# Mutations in a minibinder for the Like-Sm ribonucleoprotein core

The target is the Like-Sm ribonucleoprotein core from Desulfurobacteriaceae.

Target sequence: MKRYKTLEDAQIELIELLEEEGEFRGSIEELAERLSVKPENIKPLLQLMKSAGDIVYEEIEDELIIRPATFIPLLPPTPTEEQKEEIEKKLSEGYRLIASSYMGGVQSRELRQAMGKRIIVFFRNGSRLEGRLKGFDRFTLKMRNYRGNILVYKHAISTIVYKT

Starting binder: SREEWFLVISMLPSGRVVPFWVRETIDERAGRVRVEAVVGGEPYEIDLKARPGQSMKSLQKEALDLLAEEVRERQ

Predicted structure:
Amino acid sequence: MKRYKTLEDAQIELIELLEEEGEFRGSIEELAERLSVKPENIKPLLQLMKSAGDIVYEEIEDELIIRPATFIPLLPPTPTEEQKEEIEKKLSEGYRLIASSYMGGVQSRELRQAMGKRIIVFFRNGSRLEGRLKGFDRFTLKMRNYRGNILVYKHAISTIVYKT
Amino acid sequence: SREEWFLVISMLPSGRVVPFWVRETIDERAGRVRVEAVVGGEPYEIDLKARPGQSMKSLQKEALDLLAEEVRERQ
Repeated sequence: MKRYKTLEDAQIELIELLEEEGEFRGSIEELAERLSVKPENIKPLLQLMKSAGDIVYEEIEDELIIRPATFIPLLPPTPTEEQKEEIEKKLSEGYRLIASSYMGGVQSRELRQAMGKRIIVFFRNGSRLEGRLKGFDRFTLKMRNYRGNILVYKHAISTIVYKT
Repeated sequence: SREEWFLVISMLPSGRVVPFWVRETIDERAGRVRVEAVVGGEPYEIDLKARPGQSMKSLQKEALDLLAEEVRERQ
């Protein structure tokens, strides 16, 4: 029996696909297979995500073309030399690394692995922040530490490290 | 209504990373959210009323994103 993902899980999977590949081009059936949803649920899913501001899409003949709603080319994030040294030290201590990607930041797929864990966020200006990852969306992280709740925009992030 | 403080960390178009505190005032009965910040000595404020069917979480996110965008435009 074929198991289908919930629409909520399928949304996350599509966001991850777009973060990794930049766009999707293919048939409704191909996308349904990639997301493990019924083909008849693809158009409702896309319309939901478009109205939420996550994606844009068009359909030409039998081909869907799906892109993130906001495509602003960002310069590749580059840690400072001091940050590189600290990151290397953390990796030697068993920390895992999440780097920023071309599509505007750290990938949601990797953030899911860090959910609920203490993370260290290295910013592009050389500063850093430590706290527990409480949530995230396409553009932001929610963190908590002794100072309270913190909302971090992904575009400010160079690197995240966390320990499993 | 209730009041919460958030630390927001964003990046200006210049590439500067800017931390700033946001005071969020939520009036669930009226369906309104007000977010306020002072960045670089300049005050910022967004005050929104929920549209029919709009959740308070969605409204809060919208208000914060608008505030952050205004900071990016003016700083």

All structures and outcomes here are computed predictions about the interface, not measurements.

## Design 1: K61L and R72E

The starting binder is the first template, the best design so far on which mutations are made. In its helix, K61 forms a salt bridge with target D137, and R72 rests against target H155. Does the K61L, R72E variant lose or gain predicted affinity?

Prediction: It loses affinity. The binder cannot be placed reliably, so its new contacts are unknown. Losing the salt bridge may contribute, though the two effects cannot be separated.

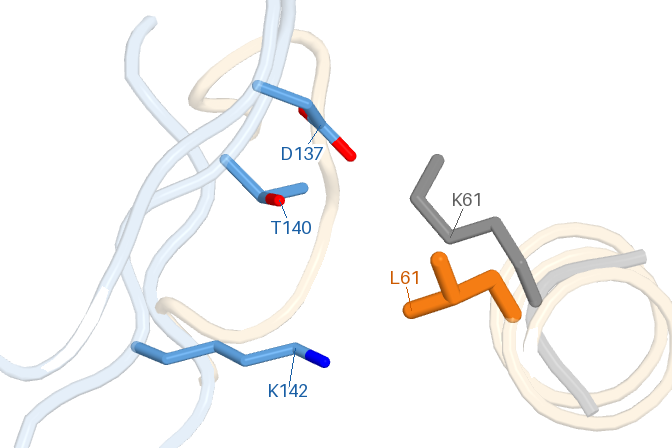
K61L overlaid on the template's pose, with the old side chain gray, the new one orange and target D137, T140 and K142 blue. Throughout, dashed lines are the polar contacts of just the one model drawn; only those that persist from model to model count as bonds in the text.

## Design 2: D65L and A68E

Two binder helix residues meet target Y153: D65 hydrogen-bonds to it and A68 lies against it. With D65L and A68E, does the modelled binder become less sticky?

Prediction: Yes, less sticky. No dependable pose emerges. Leucine cannot keep the hydrogen bond, and glutamate may fit poorly against the aromatic ring.

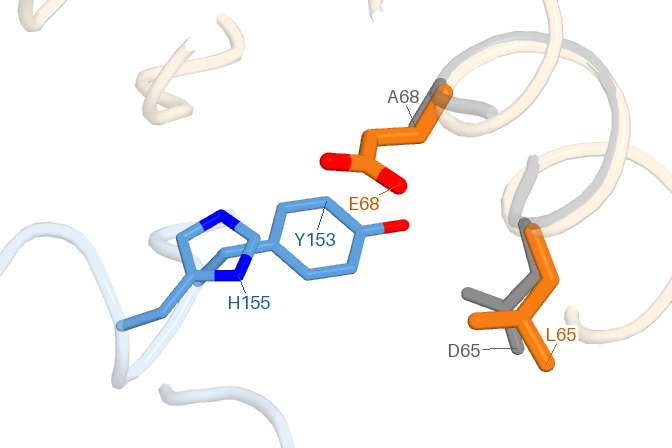
D65L and A68E overlaid on the template's pose, beside target Y153 and H155.

## Design 3: I9V and S10P

In the binder's first strand, I9 touches target F123, I150 and V152 and makes backbone hydrogen bonds with target L151 and Y153. Its neighbor S10 hydrogen-bonds to target H155. Do I9V and S10P reduce predicted affinity?

Prediction: Yes, affinity seems to decrease. The pose is uncertain, but proline probably distorts the paired strand, and valine offers less nonpolar surface.

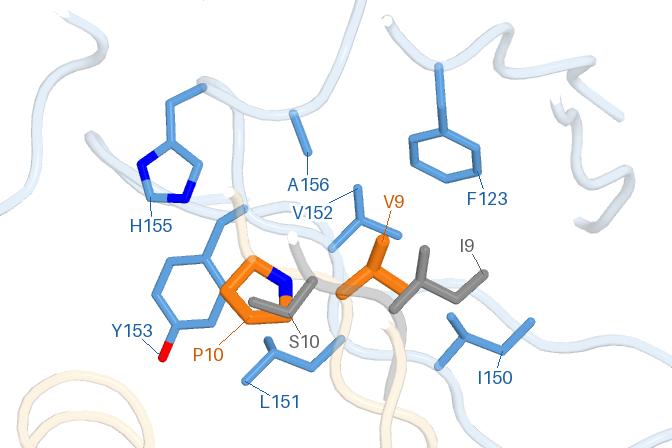
I9V and S10P with target F123, I150, V152, Y153 and H155.

## Design 4: K61R

K61R changes the binder helix lysine that pairs with target D137. Is affinity expected to fall or rise relative to the template?

Prediction: Neither, it stays about the same. R61 keeps the salt bridge, suggesting that either positive side chain serves. The template retains K61.

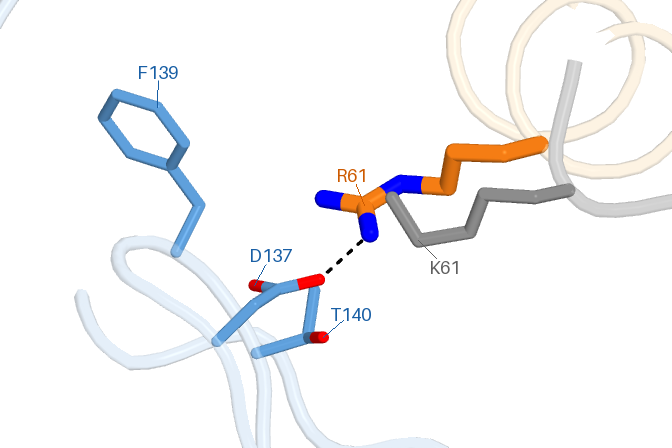
K61R with target D137, F139 and T140.

## Design 5: S10D and V17A

Binder S10 hydrogen-bonds to target H155, while V17, in the binder's second strand, sits against target F123, N125 and A156. Do S10D and V17A make the modelled binder less sticky?

Prediction: Yes, it is less sticky. Its position on the target is unresolved. Alanine may leave a gap, and the added charge may not suit position 10.

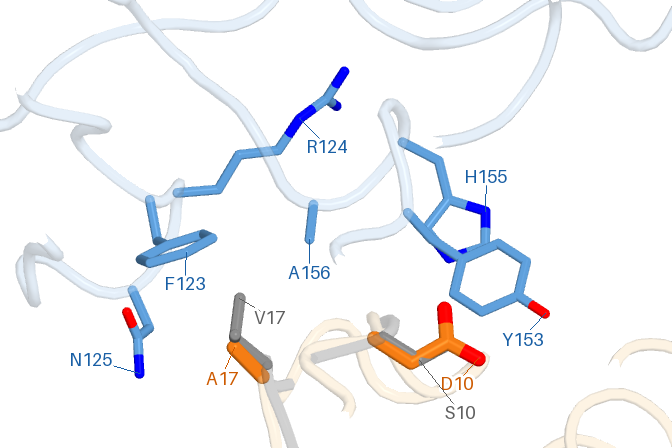
S10D and V17A overlaid on the template's pose, near target F123, N125, H155 and A156.

## Design 6: L7A and I9L

Binder L7 and I9 both touch target I150, with I9 also reaching target F123 and V152. Their backbones pair with the target strand from N149 to Y153. Do L7A and I9L lower computed affinity?

Prediction: Yes, affinity appears to drop. There is no reliable pose to inspect, but shrinking one side chain and reshaping the other could loosen the packing that supports the paired strands.

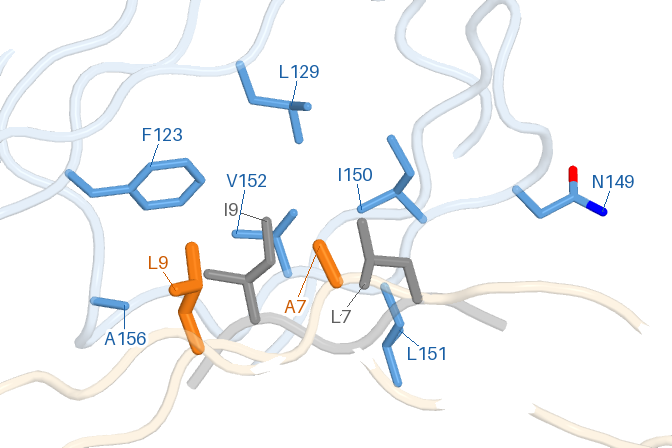
L7A and I9L with target F123, N149, I150, L151 and V152.

## Design 7: W5R

W5, in the binder's first strand, has no consistent contact with the target. Does W5R lose or gain predicted affinity?

Prediction: It gains affinity and becomes the template. The pose shifts, and R5 forms salt bridges with target E16 and E19. A long, positive side chain apparently takes advantage of an acidic patch that tryptophan leaves unused.

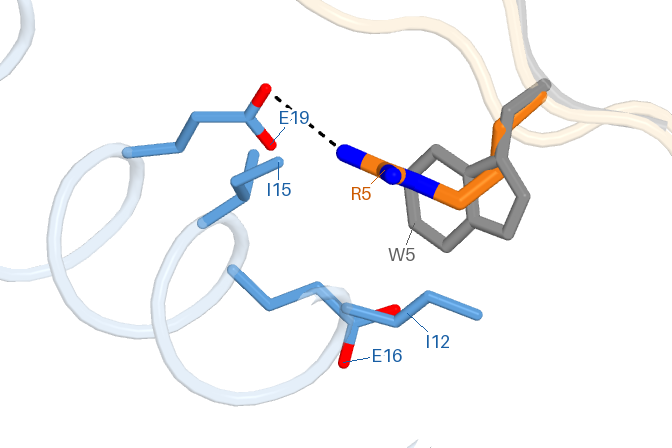
W5R with target E16 and E19, the old binder overlaid on the new pose.

## Design 8: L7H

Binder L7 lies against target I150 and shares backbone hydrogen bonds with target N149 and L151. With L7H, is the binder expected to be less sticky?

Prediction: Yes, much less sticky. No trustworthy pose results. The more polar histidine is probably a poor partner for the target's isoleucine, which may unsettle the strand pairing.

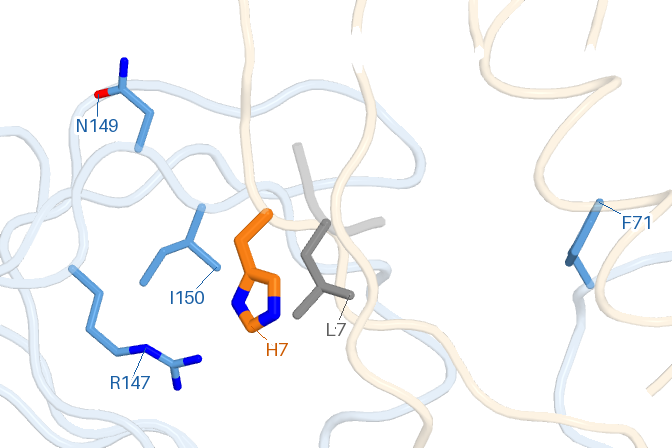
L7H with target F71, R147, N149 and I150.

## Design 9: V17Y and P19F

In the template's second strand, V17 contacts target F123 and N125, and P19 grazes target I72 and P73. Do V17Y and P19F reduce predicted affinity?

Prediction: Yes, affinity seems to fall sharply. In a shifted pose, Y17 meets target F123, R124, N125 and A156 and hydrogen-bonds to the backbones of R124 and A156. Binder F19 brushes target S127, and binder S10 gains contact with target Y153. These added contacts do not explain the loss. Perhaps the two large rings force a poorer overall fit.

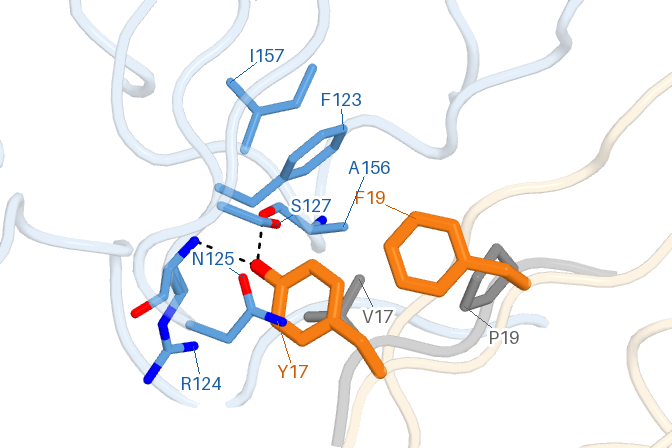
V17Y and P19F with target F123, R124, N125, S127 and A156, the old binder overlaid on the new pose.

## Design 10: F6L and K57E

F6, in the binder's first strand, rests on target N149 and L151. K57, in its helix, has no stable target partner. Does the F6L, K57E variant lose or gain computed affinity?

Prediction: It gains affinity, and both mutations join W5R in the template. The pose shifts, L6 adds target I150 to the earlier contacts, and binder K61 reaches target T140. E57 has no stable partner here either. Leucine may fit the target strand better, but neither mutation is tested alone.

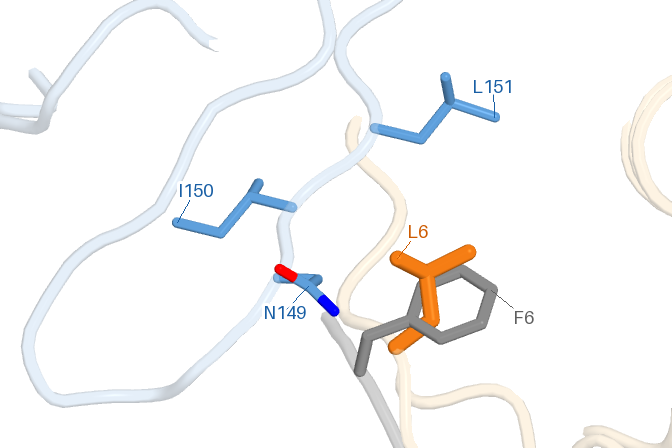
F6L with target N149, I150 and L151, the old binder overlaid on the new pose.

## Design 11: I9A and A68I

Binder I9 nestles among target F123, I150 and V152, while A68 in the binder's helix touches target Y153. Do I9A and A68I leave the modelled binder less sticky?

Prediction: Yes, far less sticky. The complex cannot be modelled with confidence. Alanine likely leaves the hydrophobic site underfilled, and isoleucine may crowd the tyrosine.

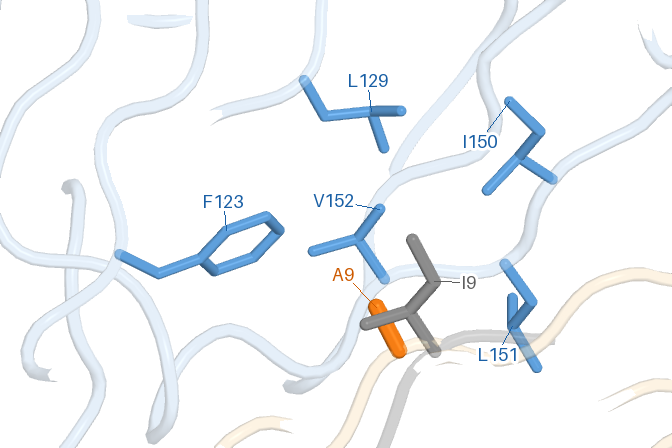
I9A with target F123, L129, I150, L151 and V152.

## Design 12: V17S

In this template, second-strand V17 touches target F123, N125 and A156. Does V17S reduce predicted affinity?

Prediction: Yes, affinity seems to decrease greatly. S17 keeps only a glancing contact with target N125. Serine is probably too small and polar to cover the target's phenylalanine and alanine.

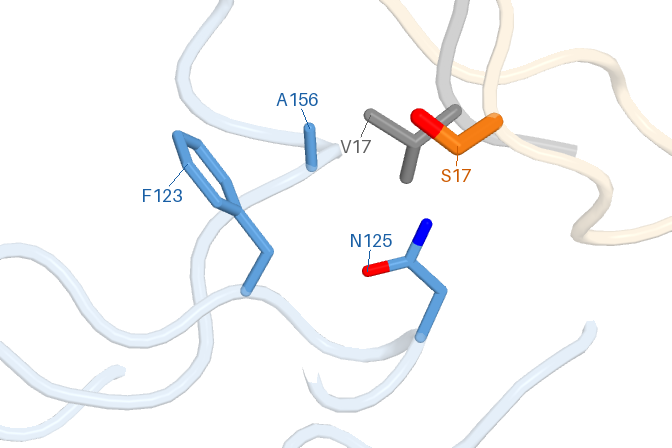
V17S with target F123, N125 and A156.

## Design 13: V8A and L12M

Along the binder's first strand, V8 leans on target Y153 and L12 just reaches target F71. Is affinity expected to be lost or gained with V8A and L12M?

Prediction: Much affinity is lost. The binding mode is uncertain. Reduced packing against the tyrosine is a plausible cause, though methionine may also contribute.

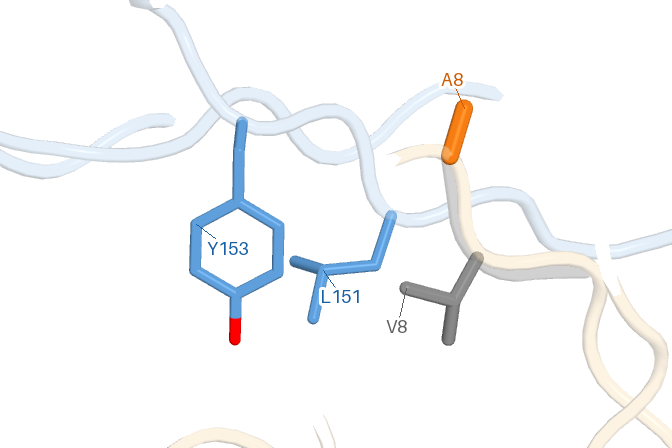
V8A overlaid on the template's pose, beside target L151 and Y153.

## Design 14: I9L

Binder I9 contacts target F123, I150 and V152 from the paired strand. With I9L alone, does the modelled binder become less sticky?

Prediction: Yes, much less sticky. L9 keeps the backbone bonds to target L151 and Y153 and still touches F123 and V152, but loses I150. Since leucine and isoleucine are the same size, shape seems to matter. Isoleucine's branch near the backbone also tends to favor strands.

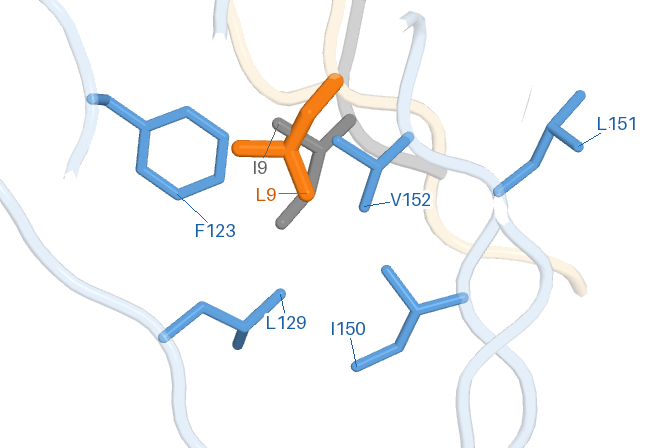
I9L with target F123, L129, I150, L151 and V152.

## Design 15: L6V and S58Q

Binder L6 touches target N149, I150 and L151, while S58 in the binder's helix makes no lasting target contact. Do L6V and S58Q reduce computed affinity?

Prediction: No, affinity seems to increase, and both mutations enter the template. V6 touches only target N149 and I150, Q58 finds no steady partner, and binder I9 loses contact with target V152. The contacts do not account for the gain. Valine's preference for strands and glutamine's for helices could each help.

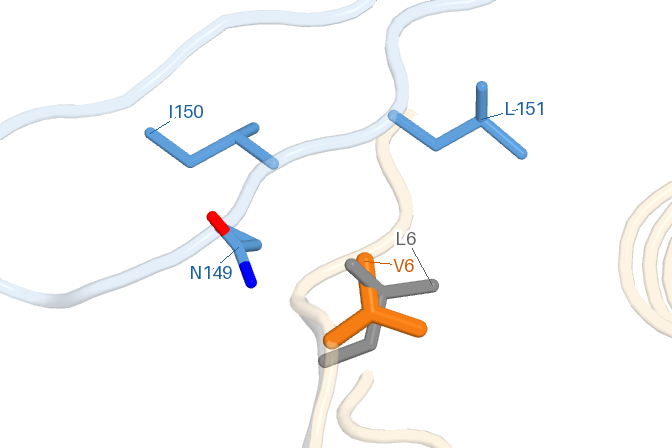
L6V with target N149, I150 and L151, the old binder overlaid on the new pose.

## Design 16: I9N and L64H

Binder I9 now lies against target L74, F123 and I150, and L64 in the binder's helix meets target L151. Does the I9N, L64H variant lose or gain predicted affinity?

Prediction: It loses a great deal. No convincing pose is found. Both mutations put polar groups where nonpolar surfaces meet, probably without repaying the cost of shedding water.

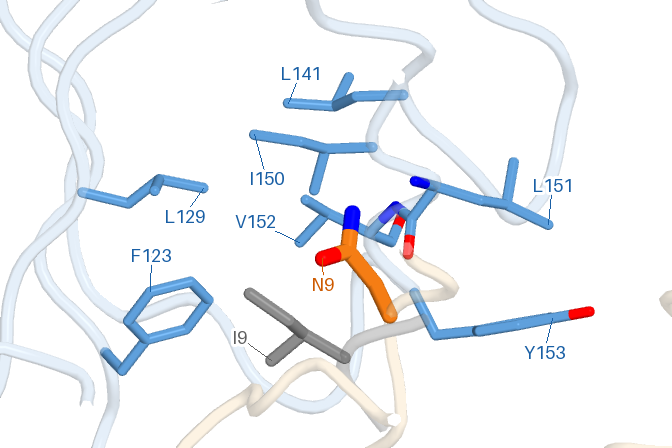
I9N overlaid on the template's pose, near target F123, I150, L151 and V152.

## Design 17: M11N and R72S

M11, in the binder's first strand, touches target R124, H155 and A156 and has a backbone hydrogen bond with H155. Binder R72 reaches the same histidine from the helix. With M11N and R72S, is the binder expected to be less sticky?

Prediction: Yes, far less sticky. N11 touches only target H155, and S72 has no regular contact, although binder I9 regains target V152. The shorter side chains likely leave too much of the region around the histidine uncovered.

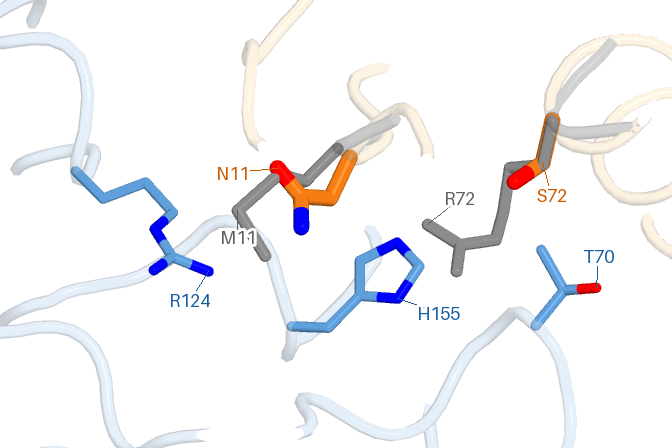
M11N and R72S with target T70, R124 and H155, the old binder overlaid on the new pose.

## Design 18: I9V and M11N

Binder I9 contacts target L74, F123 and I150, and binder M11 spans target R124, H155 and A156. Do I9V and M11N reduce predicted affinity?

Prediction: Yes, affinity seems to drop steeply. V9 keeps the backbone pairing and target F123, but trades L74 and I150 for V152. N11 touches target H155 and A156 and hydrogen-bonds to the H155 backbone, yet loses R124. Binder S10 also loses its hydrogen bond to target H155. The asparagine's bond apparently cannot offset these losses.

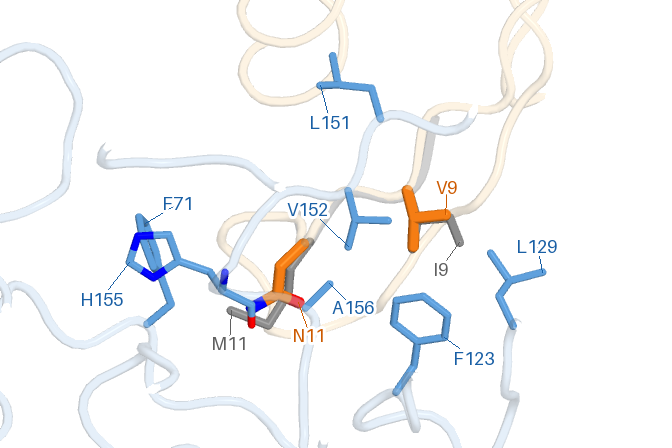
I9V and M11N with target F123, V152, H155 and A156, the old binder overlaid on the new pose.

## The best design: W5R, F6V, K57E and S58Q

Design 15 ranks highest, with predicted binding far better than the starting binder's. Its interface is modelled confidently and includes salt bridges from binder R5 to target E19 and from binder E57 to target K142. The latter is not seen when K57E first enters.

Final sequence: SREERVLVISMLPSGRVVPFWVRETIDERAGRVRVEAVVGGEPYEIDLKARPGQSMEQLQKEALDLLAEEVRERQ

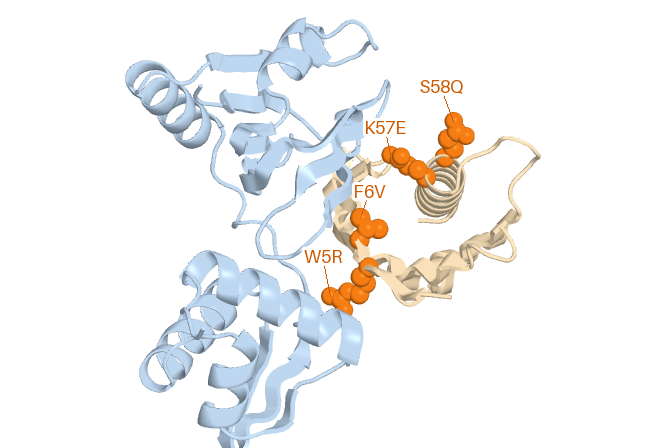
The final complex, with the target pale blue, the binder pale orange and the side chains that differ from the start as orange spheres.

## What this target wants from a binder

The predictions favor a binder strand that pairs with target N149 to Y153 and is backed by closely fitting nonpolar side chains. Single mutations give the clearest support for leucine at binder position 7, isoleucine at 9 and valine at 17, around target F123 and I150. Paired mutations suggest valine at 6 and 8, with serine at 10 and methionine at 11 beside target H155.

Around this core, the predictions favor complementary charges: arginine at binder position 5 for target E19, and lysine or arginine at 61 for target D137. The best design's helix also uses E57, L64, D65, A68 and R72 to engage target K142, L151, Y153 and H155, though their individual contributions are untested.

The changes to avoid, by these predictions, are polar or smaller residues at binder positions 7, 9, 11 and 17, and even leucine at 9. Proline in the paired strand and large rings at both 17 and 19 also appear in variants that fare worse, the rings despite making new contacts.